# Shaping a nanobody against eIF2B alpha

A phenylalanine sits beside a leucine on a helix of the target, translation initiation factor eIF2B subunit alpha from Caenorhabditis elegans. The binder is a 126-residue nanobody with three variable loops, CDR1 to CDR3. All structures and binding effects here are computed predictions, not experimental findings.

Target sequence: MVQESIISSFRGKLENDPSKSTSLATVETLLEVLDRSRATTVAEFQNELNQVVAALEKTDYSSTSIRSAADLFTRFTSLAPAALLDQEDFSQVLDLYRQRARSFIKNVRGSRAKISKCARLFFTHHMNILTHSYSKVVLETILDAHKSGYHLHVWVTESQPDASGKLVFEELKKNGVPTTLVLDSCVGYVMERIQAVLVGAEGVMETGGIINKIGTVNVCIIAKSRHVPVYVCAETIKFVREFPLNQADIPQEFKYRTSVIERNNLELEHPDVDYTAPEFLTLIITDVGAMKPEAVGEELIKMYI

Starting nanobody: QVQLQESGGGLVQAGGSLRLSCTTSGFTFSSYAFSWFRQAPGEEREFVGAISWSGGSTDYADSVKGRFTISRDNAKNTFYLQMNSLKTEDTAVYYCAADTRYYSGEFLDEDEYDYWGQGTQVTVSS

Folding the sequences together gives this model.
Amino acid sequence: MVQESIISSFRGKLENDPSKSTSLATVETLLEVLDRSRATTVAEFQNELNQVVAALEKTDYSSTSIRSAADLFTRFTSLAPAALLDQEDFSQVLDLYRQRARSFIKNVRGSRAKISKCARLFFTHHMNILTHSYSKVVLETILDAHKSGYHLHVWVTESQPDASGKLVFEELKKNGVPTTLVLDSCVGYVMERIQAVLVGAEGVMETGGIINKIGTVNVCIIAKSRHVPVYVCAETIKFVREFPLNQADIPQEFKYRTSVIERNNLELEHPDVDYTAPEFLTLIITDVGAMKPEAVGEELIKMYI
Amino acid sequence: QVQLQESGGGLVQAGGSLRLSCTTSGFTFSSYAFSWFRQAPGEEREFVGAISWSGGSTDYADSVKGRFTISRDNAKNTFYLQMNSLKTEDTAVYYCAADTRYYSGEFLDEDEYDYWGQGTQVTVSS
């Protein structure tokens, strides 16, 4: 009953605001849980959060985005010095958690607009940009640049198998952005005409590499071979403490929504994501500014102070 | 306690130059992005420019591009605004502001900045 009310609130946030990320909706939902919490111990509160996160992961929304955002929320809000835990009243600890959560959410709520503004620094007029897959932040960044008077030409891959690139193509055309839809296999064919690659990320690894829609590593390798810069647009809420070295190291939560048992042979033929090492990336454009991939680890540390 | 203190304001003739400083204490300077804002009498506070925590990215309001330059010196915990070719329209109280993000004030509401200085007056005479 409480879980159904929370799931309904979570879905409502995403349905009522098409621009809201799953990550942001997750942390806003957890703030609601924290605001209503009557927990008297850290363990009681953590159990309360864990139950809500498990319920959210059962929805059709990305369990990877939900888990990553929830982990970051918990680390930012629930870490307390031992001296504070010795306080006479746990409600004072909860009030500190509430203050930290509100500050965190304030920083997250404008993330796409902040990324879009930062990304303007890297556009030139009459620029050919290649993008792969559907990313709400990349789409908003391109539209913001277009509204700001940049005369872009956007090359959008189909992004098979889900064909989400067709959605990007249609949205850009609707807004008057010159756009060409290409086969995923045409990336090498068109890269000579491209001045920058702009992609999103499902997760930004501590090493500065990214996990993103299958095909991303191909785009980035080809871009590097042609000396075309690769800019990743990602909210810092998508930073995770993982250290993949190769495609086999991708955390299973990113590859599939379900348990390892349901992985039979599909992962060998149809993985949903791939890993792009930091050496193929130029900059990660975030809500806290543009950074080199190597700086992600340091930024992750700052997020917990 | 976190503190930001502007200095370097004053009276200058049009066409002249002035350098503002914002000195900080009470936090790790290198973890923050900084912005300059200004407010003329009877006007709303407006964004002037911003610099990222690394110093690698800057942003400026259209009205000051090419005339104003922002820089930072992490060793001195100080953030600067160099103002050249000053105009009478530049007369205002100038504020420095800090937050953990690069985000410039053009897209960021005033209440989203964590810390503000007290302001320094700049007067440009004709």

Numbering runs sequentially along each chain rather than following an antibody scheme. Each trial modifies the best design so far, initially the starting nanobody, which has no reliable placement on the target.

## The CDR3 loop

Trial 1 makes Y102R in CDR3, and the predicted interface is likely just as poor as that of the start. Exchanging an aromatic ring for a flexible, positive side chain leaves the placement uncertain, so the substitution is dropped.

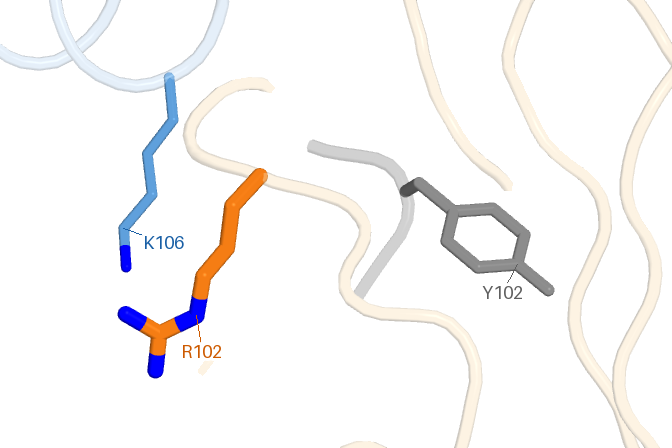
Y102R near target Lys106, with the old binder laid onto the new pose, the old side chain gray, the new one orange and the target residue blue. Here and below, any dashes link polar atoms that lie close in one sampled model; the text counts only contacts that most of the models share.

If Y102F, S104L and D111T are made in CDR3, as in trial 2, predicted binding is likely to be comparably poor. The loop becomes more hydrophobic but still finds no definite position, and the starting design stays.

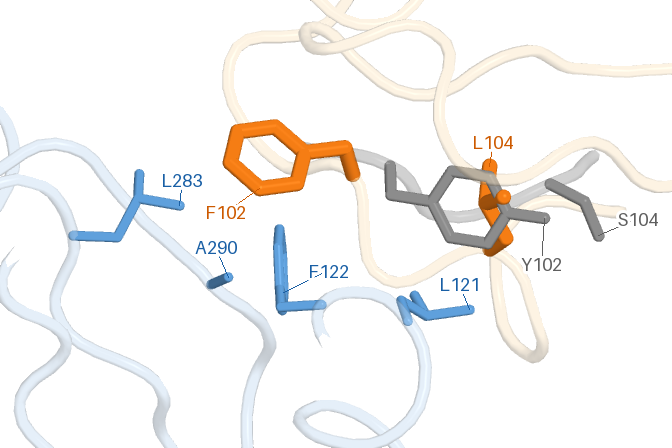
Y102F and S104L with target Leu121, Phe122, Leu283 and Ala290, the old binder laid onto the new pose.

Trial 3 combines S35T in CDR1 with Y102F and S104P, and we'd expect binding to be far stronger than the start's. The nanobody now has a defined placement. Its Phe102 rests against target Leu121 and Phe122 and forms a backbone-to-backbone hydrogen bond with target Ala290. Binder Pro104 lies against target Cys118 and Leu121, while binder Thr35 makes no lasting contact.

Nonpolar rings suit this hydrophobic patch, and proline may hold the loop in a useful shape. Y102F did not suffice in trial 2, however, so the credit belongs to the combination. All three substitutions are carried forward.

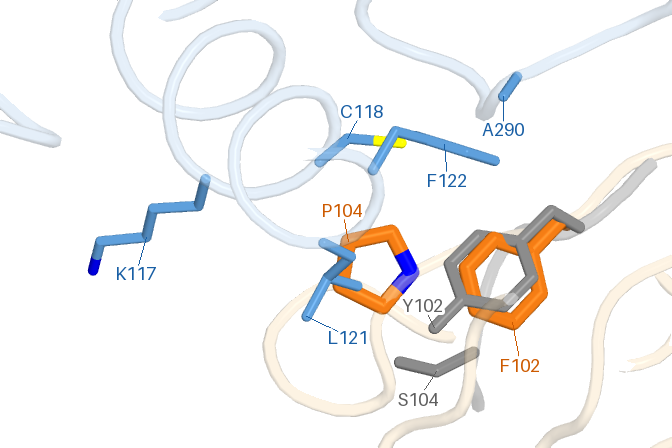
Y102F and S104P with target Lys117, Cys118, Leu121, Phe122 and Ala290, the old binder laid onto the new pose.

## CDR1 and CDR2 alongside CDR3

Trial 4 introduces S30E and S31W in CDR1, W53F in CDR2 and F102Y in CDR3, and modelled association is strongly disfavored relative to the best design so far. Beforehand, binder Ser30 has a backbone hydrogen bond to target Lys292, which binder Ser31 grazes, and binder Trp53 spans target Phe122, Leu283, Ala290, Met291 and Lys292. Afterward, no reliable placement remains. A smaller ring at 53 or a hydroxyl at 102 could disturb the hydrophobic packing, but the four effects cannot be separated. None is kept.

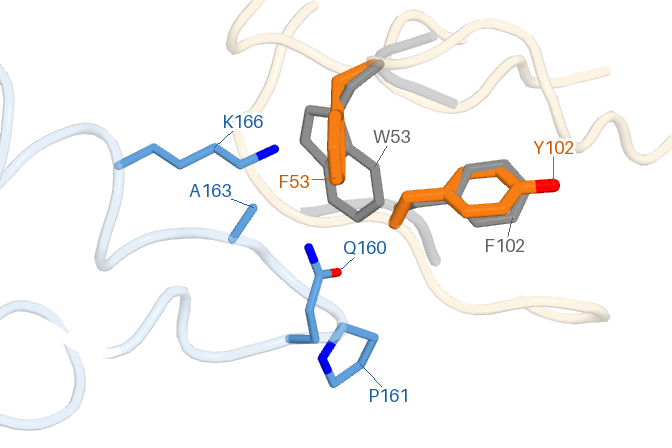
W53F and F102Y with target Gln160, Pro161, Ala163 and Lys166, the old binder laid onto the new pose.

Trial 5 makes S30Y, T58I, D59Y and F107T, and the predicted interface is likely far worse than that of the best design so far. In the parent's CDR2, Asp59 leans on target Leu121 and Thr58 just reaches it, while Phe107 in CDR3 lies against target Lys114 and Lys117. The variant cannot be placed with confidence and is discarded. Lost ring packing along the lysines and crowding by the new tyrosines are both plausible causes.

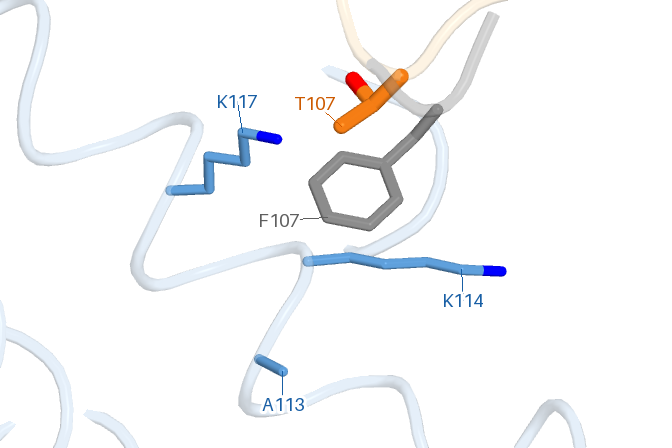
F107T with target Ala113, Lys114 and Lys117.

If S31D in CDR1, G56D in CDR2, and E110S and D111T in CDR3 are made, as in trial 6, predicted binding is likely to be better. Binder Asp31 only brushes target Lys292, as the serine did, and the other three positions have no persistent contact before or after. Binder Tyr103 even loses a hydrogen bond to the backbone of target Asp287, and binder Glu106 loses its salt bridge to target Lys117. The contacts do not explain the gain, though redistributed charge may contribute. All four substitutions are kept.

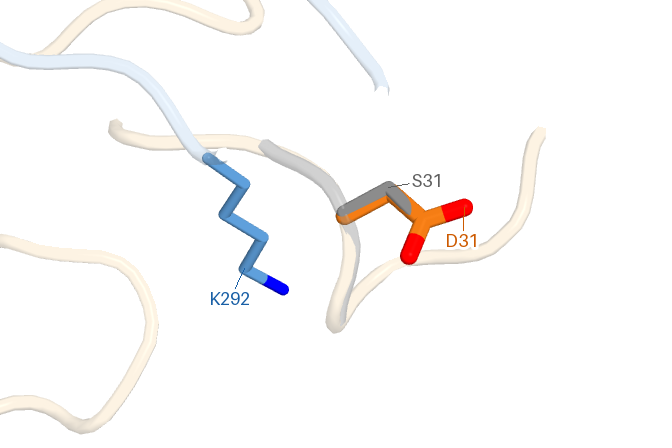
S31D with target Lys292.

## The end of CDR1 and the CDR3 surface

For the F34M and T35S variant of trial 7, we'd expect binding to be on par with the best design so far. Neither CDR1 position engages the target in either form. Binder Glu106 regains its salt bridge with target Lys117, without evident net benefit, and the pair is not adopted.

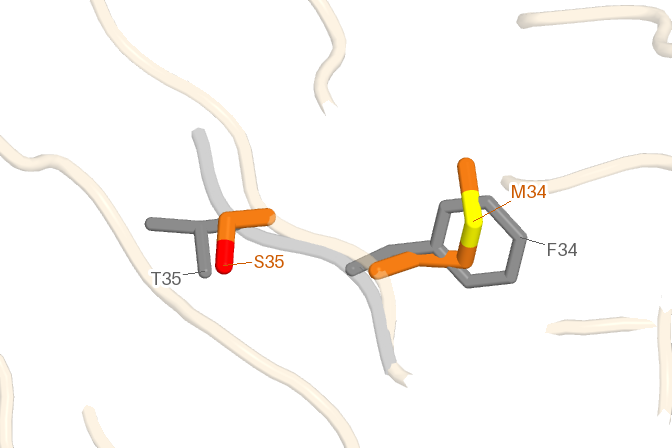
F34M and T35S, with no target residue close enough to be drawn.

For the binder carrying T35S and, in CDR3, G105A in trial 8, modelled association is disfavored relative to the best design so far. Neither position holds a target contact before or after, so contacts offer no explanation. Glycine may allow a loop bend that alanine resists, although G105A is not tested alone. Both are dropped.

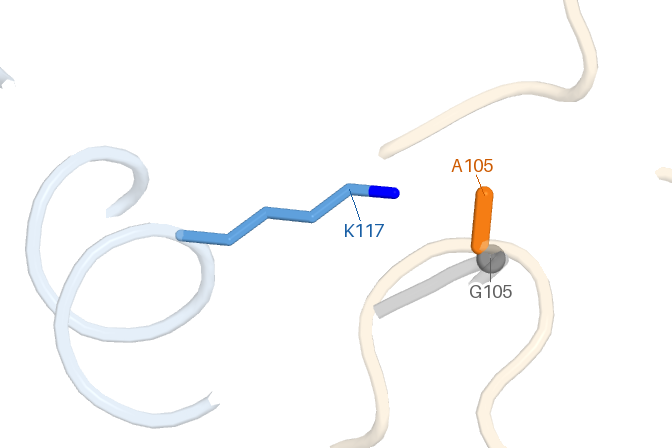
G105A with target Lys117.

Trial 9 pairs T35S with T100R in CDR3, and the predicted interface is likely about equal to that of the best design so far. Binder Thr100 only skims target Ala290, Met291 and Ala295, whereas the longer arginine packs against Ala295 and forms a salt bridge with target Glu298. The bridge from binder Glu106 to target Lys117 also returns. Attractive new contacts need not improve a design, perhaps because pairing charges costs them some contact with water. The pair is set aside.

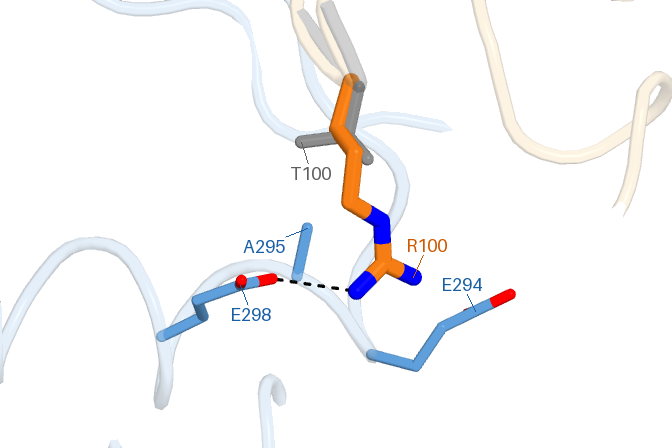
T100R with target Glu294, Ala295 and Glu298.

If A33V in CDR1 is made with T100R, as in trial 10, predicted binding is likely to be slightly better. Binder Arg100 again meets target Ala295 and Glu298, and binder Glu106 again bridges to target Lys117. Binder position 33 has no steady contact as either alanine or valine. This design differs from trial 9 only by having Val33 and Thr35, so its small advantage may come from how the loops are supported. Both substitutions are carried forward.

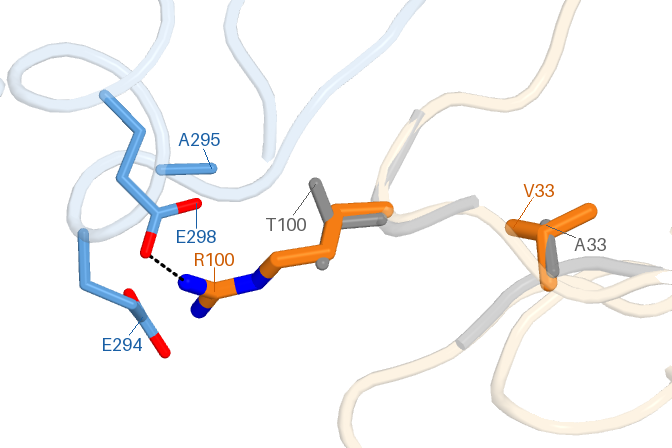
T100R and A33V with target Glu294, Ala295 and Glu298.

For the F34M and F107W variant of trial 11, we'd expect binding to be slightly stronger than that of the best design so far. Where binder Phe107 lay against target Lys114 and Lys117, the broader tryptophan keeps Lys114 and reaches the target loop at Asp287 and Val288. Binder Asp31 gains a salt bridge with target Lys292, and binder Glu106 now also packs against target Lys117. The larger ring is a plausible cause, but binder Met34, with no target contact of its own, could help indirectly. Both are kept.

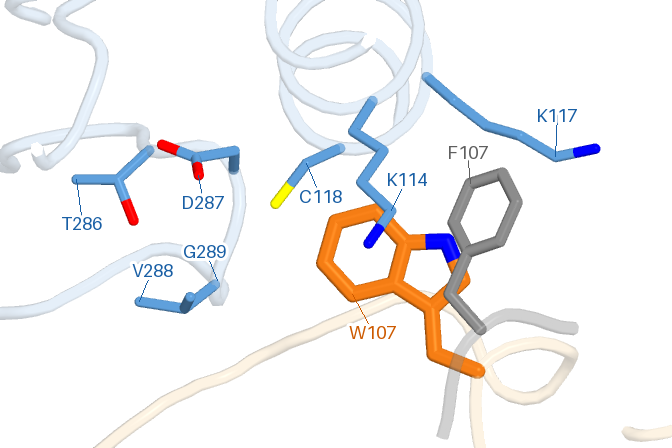
F107W with target Lys114, Lys117, Cys118 and Thr286 through Gly289.

## CDR2 and its neighbors

For the binder carrying V33A, T35S and D56Y in trial 12, modelled association is slightly disfavored relative to the best design so far. Unlike the aspartate, Tyr56 in CDR2 reaches target Phe122. Binder Trp107 adds contacts with target Cys118 and Gly289, while binder Glu106 stops packing against target Lys117. The added packing brings no net gain, possibly because the smaller CDR1 side chains offset it. None of the substitutions is retained.

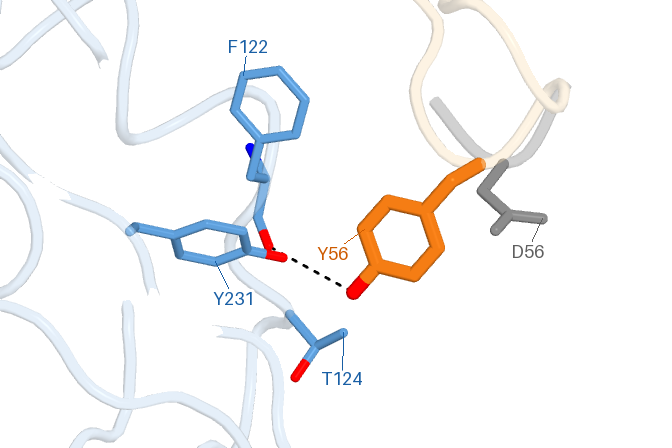
D56Y with target Phe122, Thr124 and Tyr231.

Trial 13 makes V33A, T35S and D59Y, and the predicted interface is likely far worse than that of the best design so far. Binder Tyr59 touches target Leu121, as the aspartate did, and binder Trp107 gains the same contacts as in trial 12. However, binder Trp53 leaves target Phe122, and binder Ser57 loses its hydrogen bond to the backbone of target Leu121. One like-charge pairing also replaces another: binder Asp114 approaches target Glu298 as binder Asp31 parts from target Glu294.

Trial 12 shares the CDR1 substitutions and suffers much less, which suggests that a bulky residue at 59 displaces CDR2. Trial 5 fits that reading too. The variant is rejected.

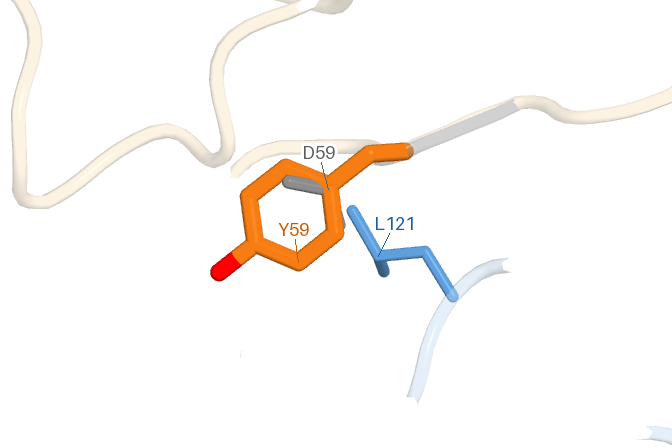
D59Y with target Leu121.

If T35S is made alone, as in trial 14, predicted binding is likely to be comparable. Neither side chain settles against the target, and binder Glu106 loses its packing against target Lys117 at little apparent cost. Thr35 stays, but this isolated test suggests that its methyl group matters little here.

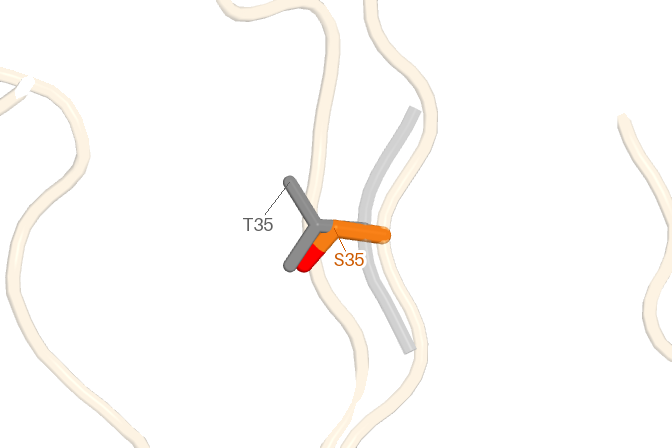
T35S, with no target residue close enough to be drawn.

For the W53L and R100H variant of trial 15, we'd expect binding to be far weaker than that of the best design so far. Binder Leu53 retains only target Lys292 from the broad patch that tryptophan covered. Binder His100 still meets target Ala295 but trades the salt bridge with Glu298 for a hydrogen bond to target Glu299. Hydrogen bonds from binder Ser30 to target Lys292 and from binder Arg101 to target Val288 also disappear. New packing of binder Trp107 against target Lys117 and Cys118 evidently does not compensate. Losing the large ring at 53 is a plausible main cause, though it is not isolated, and neither substitution is kept.

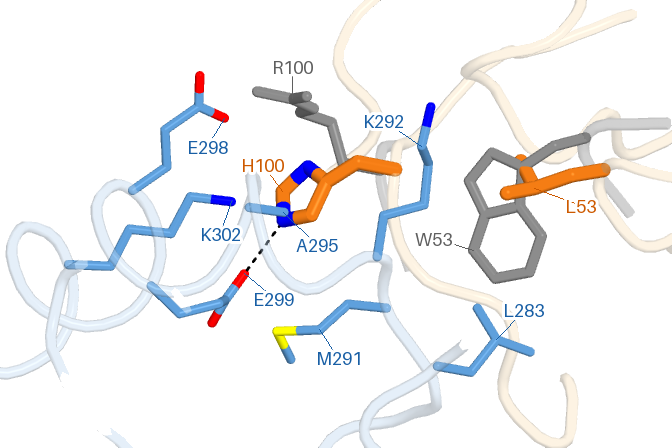
R100H and W53L with target Leu283, Met291, Lys292, Ala295, Glu298, Glu299 and Lys302.

## The whole interface

The best design overall comes from trial 11 and carries S31D, A33V, F34M, S35T, G56D, T100R, Y102F, S104P, F107W, E110S and D111T. Its interface is modelled with confidence, and its predicted binding is far better than the start's.

Final nanobody: QVQLQESGGGLVQAGGSLRLSCTTSGFTFSDYVMTWFRQAPGEEREFVGAISWSGDSTDYADSVKGRFTISRDNAKNTFYLQMNSLKTEDTAVYYCAADRRFYPGEWLDSTEYDYWGQGTQVTVSS

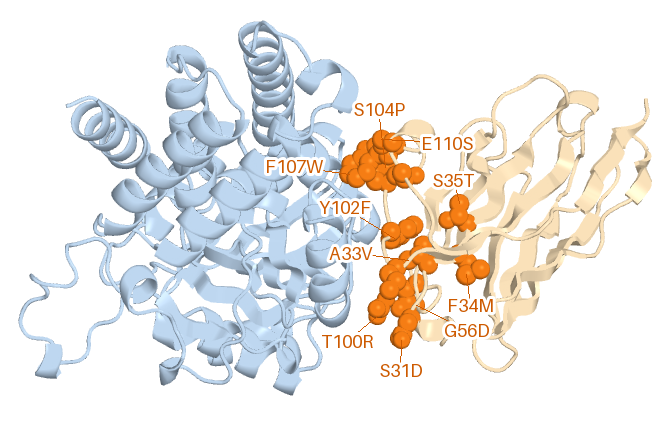
The final complex, with the target pale blue, the binder pale orange and side chains that differ from the start as orange spheres.

The predictions favor a binder that covers the target's hydrophobic patch around Leu121, Phe122, Leu283 and Ala290 with rings: tryptophan at 53, phenylalanine at 102 and proline at 104. An aromatic side chain at binder position 107 extends the contact toward target Lys114, and tryptophan there also reaches Asp287 and Val288.

Around this center, the favored design matches charges. Binder Asp31, Glu106 and Asp114 pair with target Lys292, Lys117 and Lys302, respectively, while binder Arg100 and Arg101 pair with target Glu298 and Glu299. Binder Ser30 and Ser57 add hydrogen bonds.

The predictions argue against tyrosine at binder position 59 and, more tentatively, against shrinking 53 or 107 or replacing Gly105, all tested only alongside other substitutions. They favor preserving the central packing over adding contacts at its edge.